The target is a gamma-glutamylcyclotransferase from Clostridiaceae: MSSARYYIAYGSNLNLEQMKMRCSTAEVVGASEFKGYRLVFKGALTNAYATIEECTDGAVPVLIWSLKPQDEKALDRYEGYPRFYFKEMHTVVVNNEPVEAMVYIMNKECKEGIPSGNYYNTIMKGYKDNGLSTEYLEQALKECVKNVNGK

The starting binder is a nanobody, numbered sequentially along its chain: EVQLVESGGGLVQAGGSLRLFCAASGFTVSDYIVSWLRQAPGKRREWVALIDSYGTPHYADSVKDRFTISRDNAKNTVSLQMNSLKPEDTAIYFCARAKKRTGYLRVLQADYWGQGTQVTVSS

Computed backbone of the complex, before any changes:
């Protein structure tokens, strides 16, 4: 017995137009906050992708999606699961209710880098369209630029 | 046998504080999601806070910034620090356990409940 599965998006899948193309049957459940993590960019020096890593007092603005099995299959291909990103199940609160949701997290061997302008702008549009605080995204970019330039 | 025993309830004036305890036996609290719920007279039981197996706390909007849930793995207990109490916080408070989720369900479901502890906040 399978029904919709909740999915936590913190990167380009915040972008509603992009998600409609990738996962035509996915539905937005609502915005939330993923506590205990911070947003970072990793995976390539100049074309990094979004991921999250543990950060005791950190938080990441997120969008919760309801995925049918075909939507998750499509996302697995895009995310390069299980080699590039792996999955975890976490509790998040959406619409004042705690739910269990899946999140993709990049392979921990990947190193910090700077995202491309197009990729970053795709995420930024997702933030703005969903009313998420852009300071989280701006801080993640600032940190990755600082860390990459500081050697 | 799995048991959850709440304590620490009582009468307190508005603006005051209370700390509730949930003593667990028959399971390890860090292996599960442990929740606090409350039920006021004539109302449905509502979720208040939970601590997940990763140790991350989560709160209902109505108690956010006033209540703090924590876990003591050595004593196998979960506690709820309640500050800035309001008359609308008056309720029986229940401790409940849910299994760490690996399946496809929309809402967390408790499999064991305590008997509850009464909290009364006077104006």
């Amino acid at each position: 017995m399978s029904s919709a599965r909740y999915y936590i998006a913190y990167g380009s899948n915040l972008n509603l137009e992009q998600m409609k193309m990738r996962c035509s049957t996915a539905e937005v459940v609502g915005a939330s906050e993923f506590k205990g993590y911070r947003l970072v960019f990793k995976g390539a020096l100049t074309n990094a992708y979004a991921t999250i890593e543990e950060c005791t007092d950190g938080a990441v603005p997120v969008l919760i999606w309801s995925l049918k099995p075909q939507d998750e299959k499509a996302l697995d291909r895009y995310e390069g699961y299980p080699r590039f990103y792996f999955k975890e199940m976490h509790t998040v609160v959406v619409n004042n209710e705690p739910v269990e949701a899946m999140v993709y997290i990049m392979n921990k061997e990947c190193k910090e880098g700077i995202p491309s302008g197009n990729y970053y702008n795709t995420i930024m549009k997702g933030y703005k369209d969903n009313g998420l605080s852009t300071e989280y995204l701006e801080q993640a970019l600032k940190e990755c630029v600082k860390n990459v330039n500081g050697k | 046998e799995v048991q959850l025993v709440e304590s620490g309830g009582g009468l307190v004036q508005a603006g005051g504080s209370l700390r509730l305890f949930c003593a667990a036996s028959g399971f390890t609290v860090s292996d599960y999601i442990v929740s606090w719920l409350r039920q006021a007279p004539g109302k449905r039981r509502e979720w208040v806070a939970l601590i997940d197996s990763y140790g991350t706390p989560h709160y209902a909007d109505s108690v956010k910034d006033r209540f703090t849930i924590s876990r003591d793995n050595a004593k196998n207990t979960v506690s709820l620090q309640m500050n800035s109490l309001k008359p609308e916080d008056t309720a029986i408070y229940f401790c409940a356990r849910a299994k760490k989720r690996t399946g496809y369900l929309r809402v967390l479901q408790a499999d064991y409940w305590g008997q509850g502890t009464q909290v009364t906040v006077s104006s």

All structures and outcomes here are computed predictions, and none comes from an assay.

Is predicted binding to the target lower or higher after T56S? Lower. The binder's Thr56, in CDR2, only grazes target Lys35, yet with serine there the binder cannot be placed with confidence. Serine keeps the hydroxyl and drops the methyl group, so a little nonpolar bulk or branching may matter here. The starting design remains the template, the best design so far, on which each round builds.

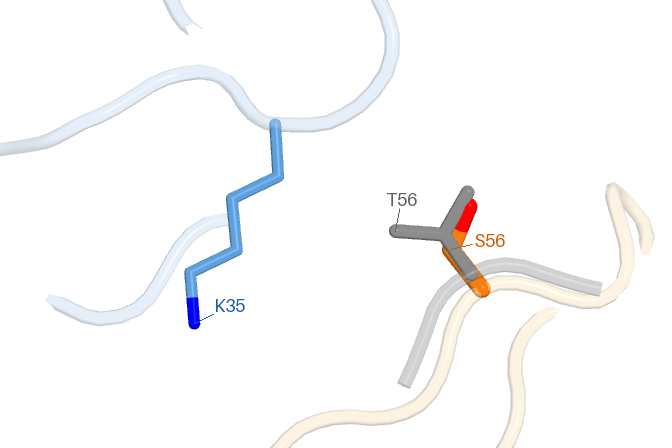
T56S beside target Lys35, with the old side chain in gray, the new one in orange and target residues in blue. The close-ups each come from a single predicted structure, whose polar contacts are dashed; a bond that most other predictions lack is treated as absent in the text.

Would you expect Y54G to destabilise the complex? Yes, the modelled complex is likely destabilised. Tyr54 in CDR2 rests against target His90, whereas the glycine variant has no reliable binding arrangement. Removing the ring probably costs that contact and may also loosen the loop. The template keeps Tyr54.

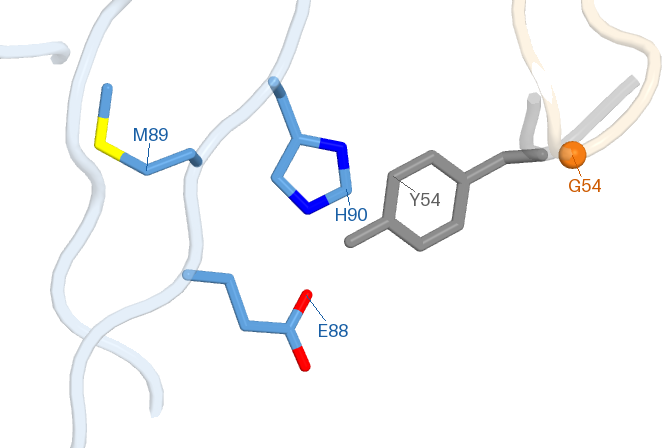
Y54G near target Glu88, Met89 and His90.

Compare L50Y+T56V+L108R with the template: which is predicted to bind more tightly? The template does, by a wide margin, and it is retained. Its Leu50 in CDR2 lies against target Thr91 and Pro98, its Leu108 in CDR3 against target Pro98 and Glu100, and its Thr56 brushes target Lys35. The variant has no convincing fit. A bulky ring and a charged side chain may both suit the surface around target Pro98 poorly, but their effects and that of the valine cannot be separated.

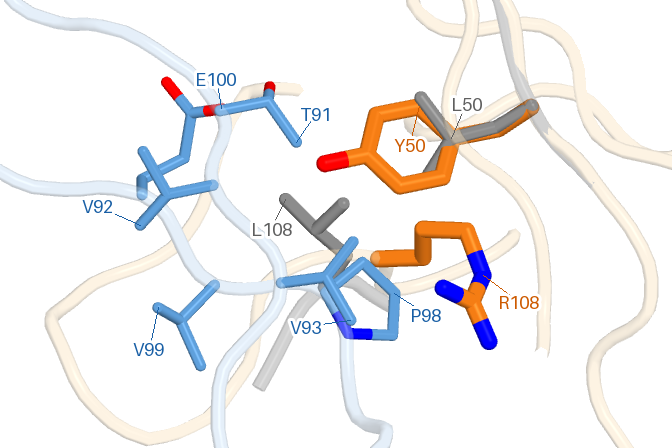
L50Y+L108R laid onto the earlier design's pose, with target Thr91, Val93, Pro98 and Glu100.

Does R101S+L105G hold on to the target more tightly? Seemingly yes, according to the prediction. In CDR3, Arg101 hardly reaches target Glu100, while the shorter Ser101 forms a hydrogen bond with it. Leu105 skims target Tyr6, and Gly105 instead skims target Ala4 and Glu100. Elsewhere, binder His58 loses its hydrogen bond to the backbone of target Thr91. The gain could come from the well-placed hydroxyl, a more pliable loop or both. Both substitutions enter the template.

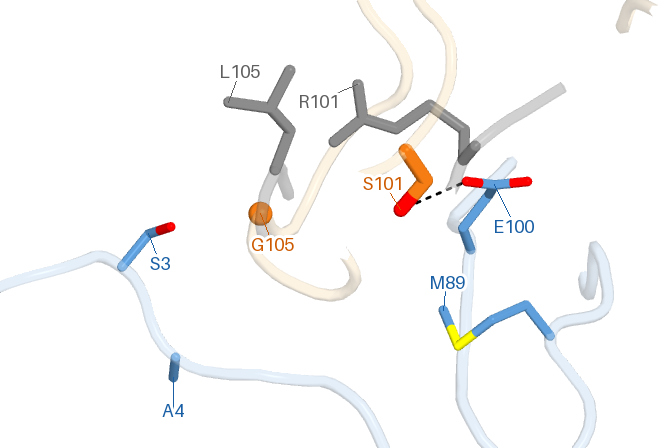
R101S+L105G with target Ser3, Ala4, Met89 and Glu100.

Can D52R be regarded as beneficial for engagement of the target? No, it is predicted to be severely detrimental. Asp52 in CDR2 makes only marginal contact with target Thr91, but the arginine variant cannot be positioned reliably. So light a contact does not explain the size of the loss, although a long side chain of opposite charge might disturb its neighbours. The template keeps Asp52.

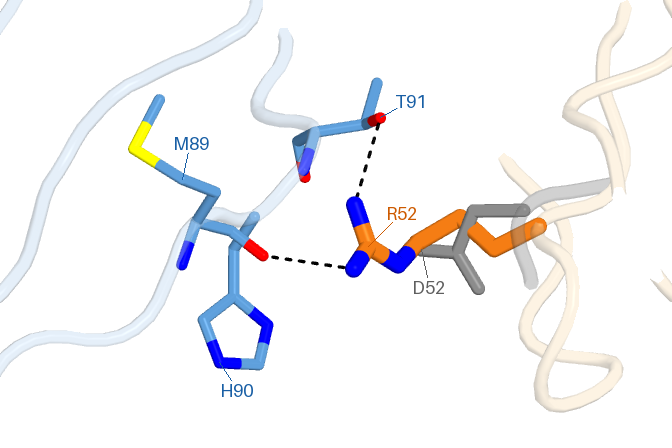
D52R beside target Met89, His90 and Thr91.

Is R106L worth pursuing for binding? No, on this template it is expected to bind worse. Arg106 in CDR3 leans on target Tyr6, and leucine makes no lasting contact with the target. In this version of the loop, arginine's length may be what lets it reach the ring. The substitution is dropped.

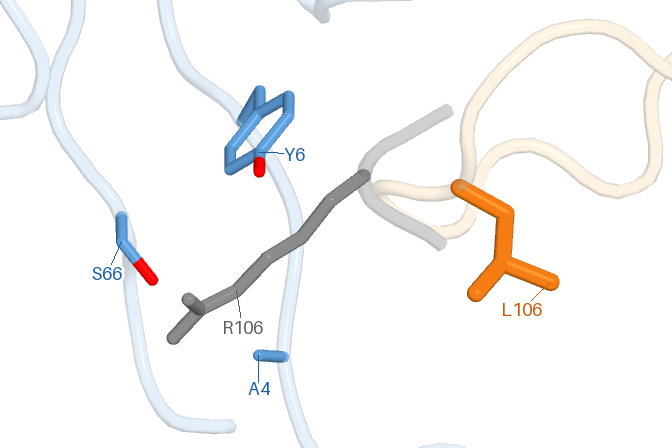
R106L with target Ala4, Tyr6 and Ser66.

Is computed binding lower or higher after L108T? Lower. Leu108 in CDR3 covers target Pro98 and Glu100, while threonine holds no consistent contact, and binder Arg106 also comes away from target Tyr6. The smaller, more polar side chain probably fails to fill this spot and to steady the neighbouring loop. Leucine stays in the template.

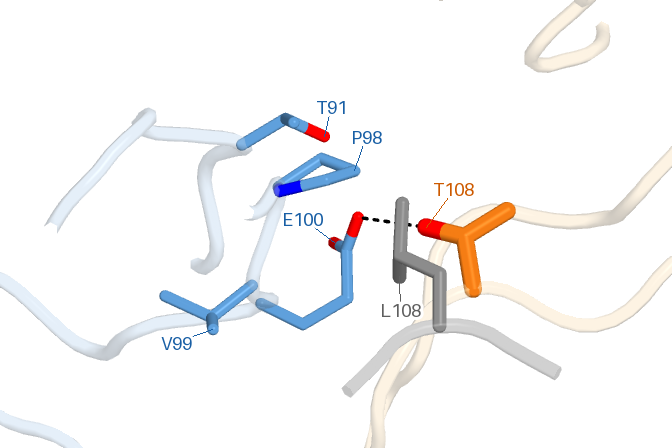
L108T near target Thr91, Pro98, Val99 and Glu100.

Would you expect V107K to destabilise the complex? No, the modelled complex is likely stabilised. Val107 in CDR3 only brushes target Glu97 and Pro98. Lysine lies along that glutamate and forms a salt bridge with it, so its extra reach and positive charge plausibly account for the gain. V107K joins the template.

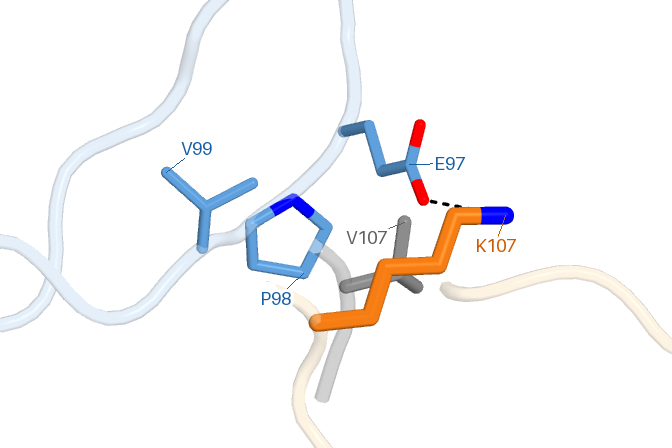
V107K beside target Glu97, Pro98 and Val99.

Compare Y54G+T56N+G105L with the template: which is expected to bind more tightly? The template, by far. In CDR2, Tyr54 sits against target His90 and Thr56 now sits against target Lys35, and neither replacement keeps a stable contact. In CDR3, where Gly105 grazes target Glu100, leucine nestles against target Ala4 and Tyr6 and adds a backbone hydrogen bond with that alanine, while binder Arg106 loses the tyrosine. The new contacts apparently cannot offset the losses, which fits the earlier result for Y54G alone. None of the three is kept.

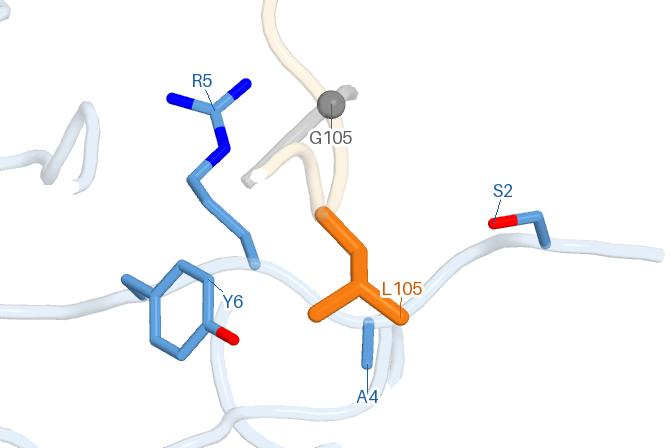
G105L with target Ser2, Ala4, Arg5 and Tyr6.

With Lys107 now in the template, does the R106L variant hold on to the target more tightly? Seemingly not; its predicted grip stays similar. Binder Arg106 contacts target Tyr6 and shares a backbone hydrogen bond with target Glu100. Leucine loses that bond but settles against target Ala4, Arg5 and Tyr6, and binder Gly105 gains a backbone hydrogen bond with target Ala4. The exchange appears even, so a substitution that is costly in one loop context can be neutral in another. The template keeps Arg106.

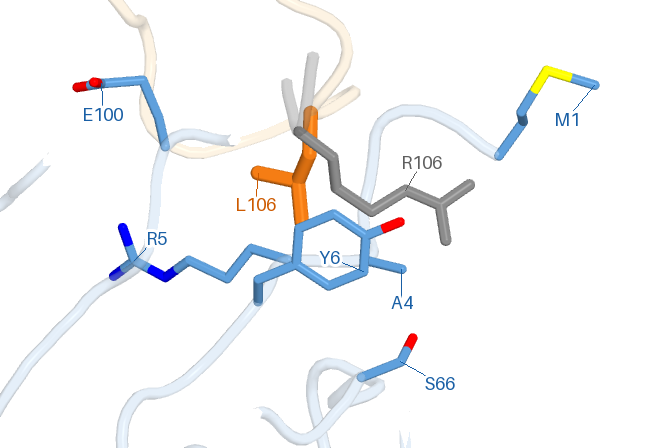
R106L among target Ala4, Arg5, Tyr6 and Glu100.

Can I33L+S101K+Y104F be regarded as beneficial for engagement? No, it is computed to be strongly detrimental. Position 33 in CDR1 stays in faint contact with target Thr91 and Glu100, as does position 101 in CDR3 with target Met89 and Glu100, where the lysine gains no salt bridge. Binder Tyr104 skims target Met1, Ser2 and Ala4, while phenylalanine rests on target Ser3, and binder Arg106 leaves target Tyr6. These modest shifts do not explain so large a drop. The template is unchanged.

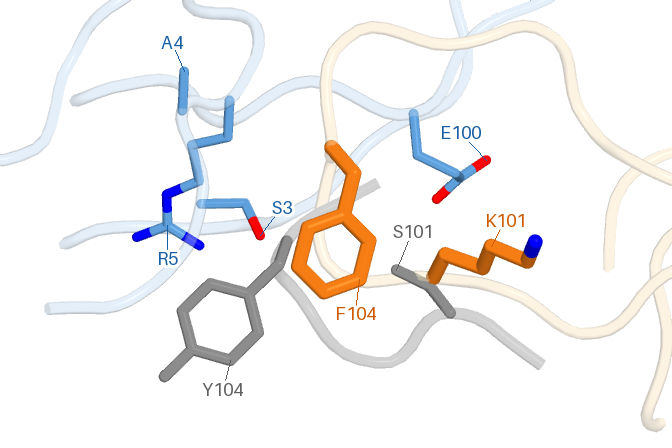
S101K+Y104F, with the old binder laid onto the new pose, near target Ser3, Ala4, Arg5 and Glu100.

Is H58T worth pursuing for binding? No, it is predicted to bind much worse. His58 in CDR2 lies across target Thr91 and Val93, and threonine leaves the binder without a trustworthy placement. The flat ring probably spans these two strand residues in a way that a short, branched side chain cannot. The template retains His58.

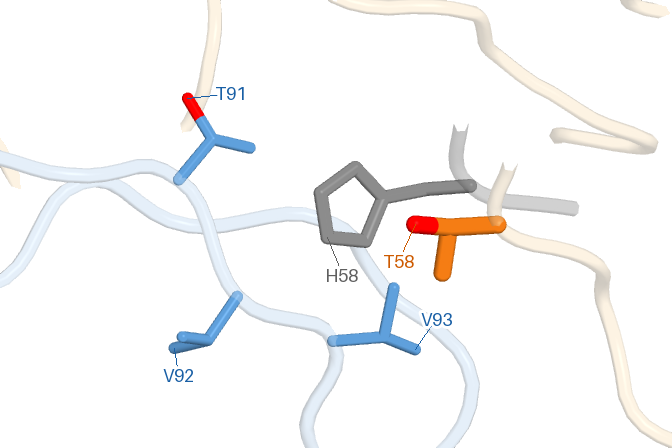
H58T beside target Thr91, Val92 and Val93.

Is modelled binding lower or higher after T56I? Higher. Both threonine and isoleucine at this CDR2 position press against target Lys35. Isoleucine keeps the branching and likely offers more nonpolar surface to the lysine's hydrocarbon stem, which agrees with the loss seen for the smaller serine. T56I enters the template.

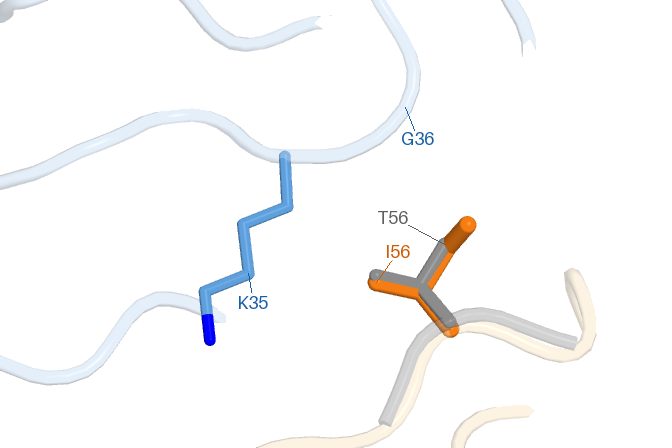
T56I next to target Lys35 and Gly36.

Would you expect P57W+R106Y+L108K to destabilise the complex? Yes, it is predicted to be less stable, despite several new contacts. In CDR2, Pro57 grazes target Lys35, whereas Trp57 hydrogen-bonds to it through the backbone. In CDR3, Tyr106 keeps the contact with target Tyr6 but loses the backbone bond to target Glu100, and Lys108 forms a salt bridge with that glutamate while giving up target Pro98. Binder Tyr104 gains contact with target Arg5 and a hydrogen bond to target Glu72, but binder His58 leaves target Thr91, and binder Ser101 trades its hydrogen bond to target Glu100 for simple contact. Added polar bonds may be poor compensation for a snug fit along the strands, though no single substitution can be blamed. The template stands.

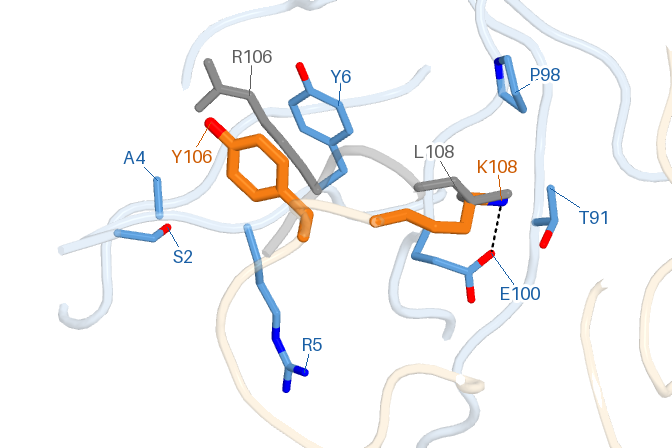
R106Y+L108K with target Arg5, Tyr6, Thr91, Pro98 and Glu100.

Compare Y104R+G105K+A110Y with the template: which is predicted to bind more tightly? The variant, and its three CDR3 substitutions are carried forward. Binder Tyr104 only skims target Ser2, Ala4 and Arg5, while Arg104 lies against that arginine despite their like charges. Binder position 105 moves its faint contact from target Glu100 to Tyr6, and position 110 has no persistent contact before or after. Elsewhere, binder Ile33 closes onto target Glu100 and binder Tyr54 gains a hydrogen bond to target His90. Binder Ser101 now rests on target Glu100 without a hydrogen bond, binder Gly103 loses its backbone bond to target Arg5, and binder Arg106 leaves target Tyr6. The interface may have settled better overall, but these mixed changes point to no clear cause.

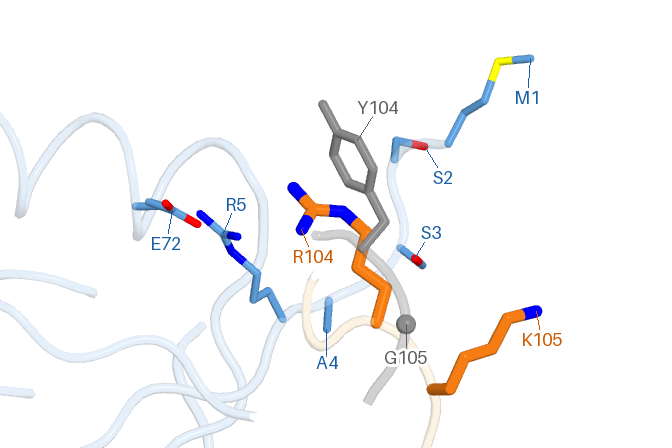
Y104R+G105K near target Ser2, Ala4, Arg5 and Glu72.

Does H58Y+S101Y+K107I hold on to the target more tightly? Seemingly not; its computed grip loosens greatly. The template's His58 meets target Thr91 and Val93, its Ser101 meets target Glu100, and its Lys107 meets target Glu97. The variant finds no dependable orientation. The tyrosines may crowd their sites, and isoleucine removes a charge that appeared helpful earlier, but the individual effects are unknown. All three substitutions are dropped.

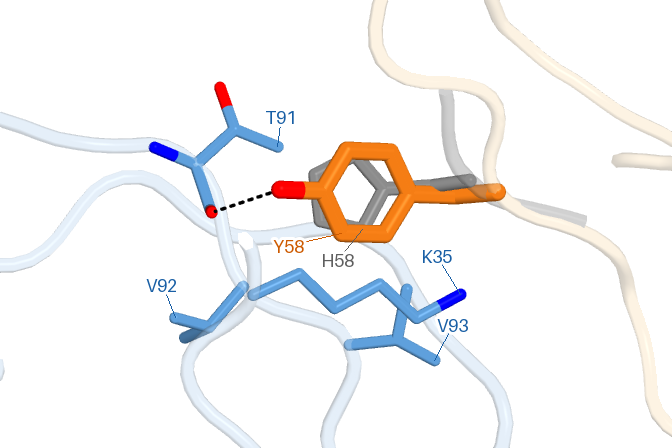
H58Y with target Lys35, Thr91, Val92 and Val93.

The best design overall carries T56I+R101S+Y104R+L105K+V107K+A110Y and is predicted to bind far better than the start, with a confidently modelled interface: EVQLVESGGGLVQAGGSLRLFCAASGFTVSDYIVSWLRQAPGKRREWVALIDSYGIPHYADSVKDRFTISRDNAKNTVSLQMNSLKPEDTAIYFCARAKKSTGRKRKLQYDYWGQGTQVTVSS

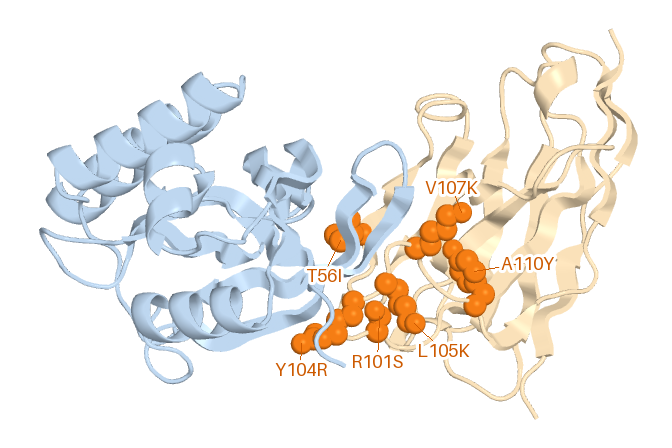
The whole final complex, with the target in pale blue, the binder in pale orange and the side chains that differ from the start as orange spheres.

The predictions favor a binder that covers the target's strands around Thr91, Val93 and Pro98 with nonpolar or flat side chains: framework Trp47, CDR2 Leu50 and His58, and CDR3 Leu108. Around this core, they favor tyrosine at binder position 54 against target His90, a branched hydrophobic residue at 56 against target Lys35, and lysine at 107 beside target Glu97. Binder Asp61 meets target Asn96, binder Ile33 and Ser101 meet target Glu100, and the backbone of binder Thr102 and Gly103 hydrogen-bonds to target Arg5 and Tyr6. A small polar residue at binder position 101 also looks suitable, though it is supported only in combination, as are the binder's Arg104, Lys105 and Tyr110.

The predictions disfavor shrinking binder positions 54, 56, 58 or 108 and placing arginine at 52, while the value of Arg106 depends on the surrounding loop. They appear to welcome a salt bridge that adds to the nonpolar core, as at binder position 107, but give no support for trading part of that core to gain one.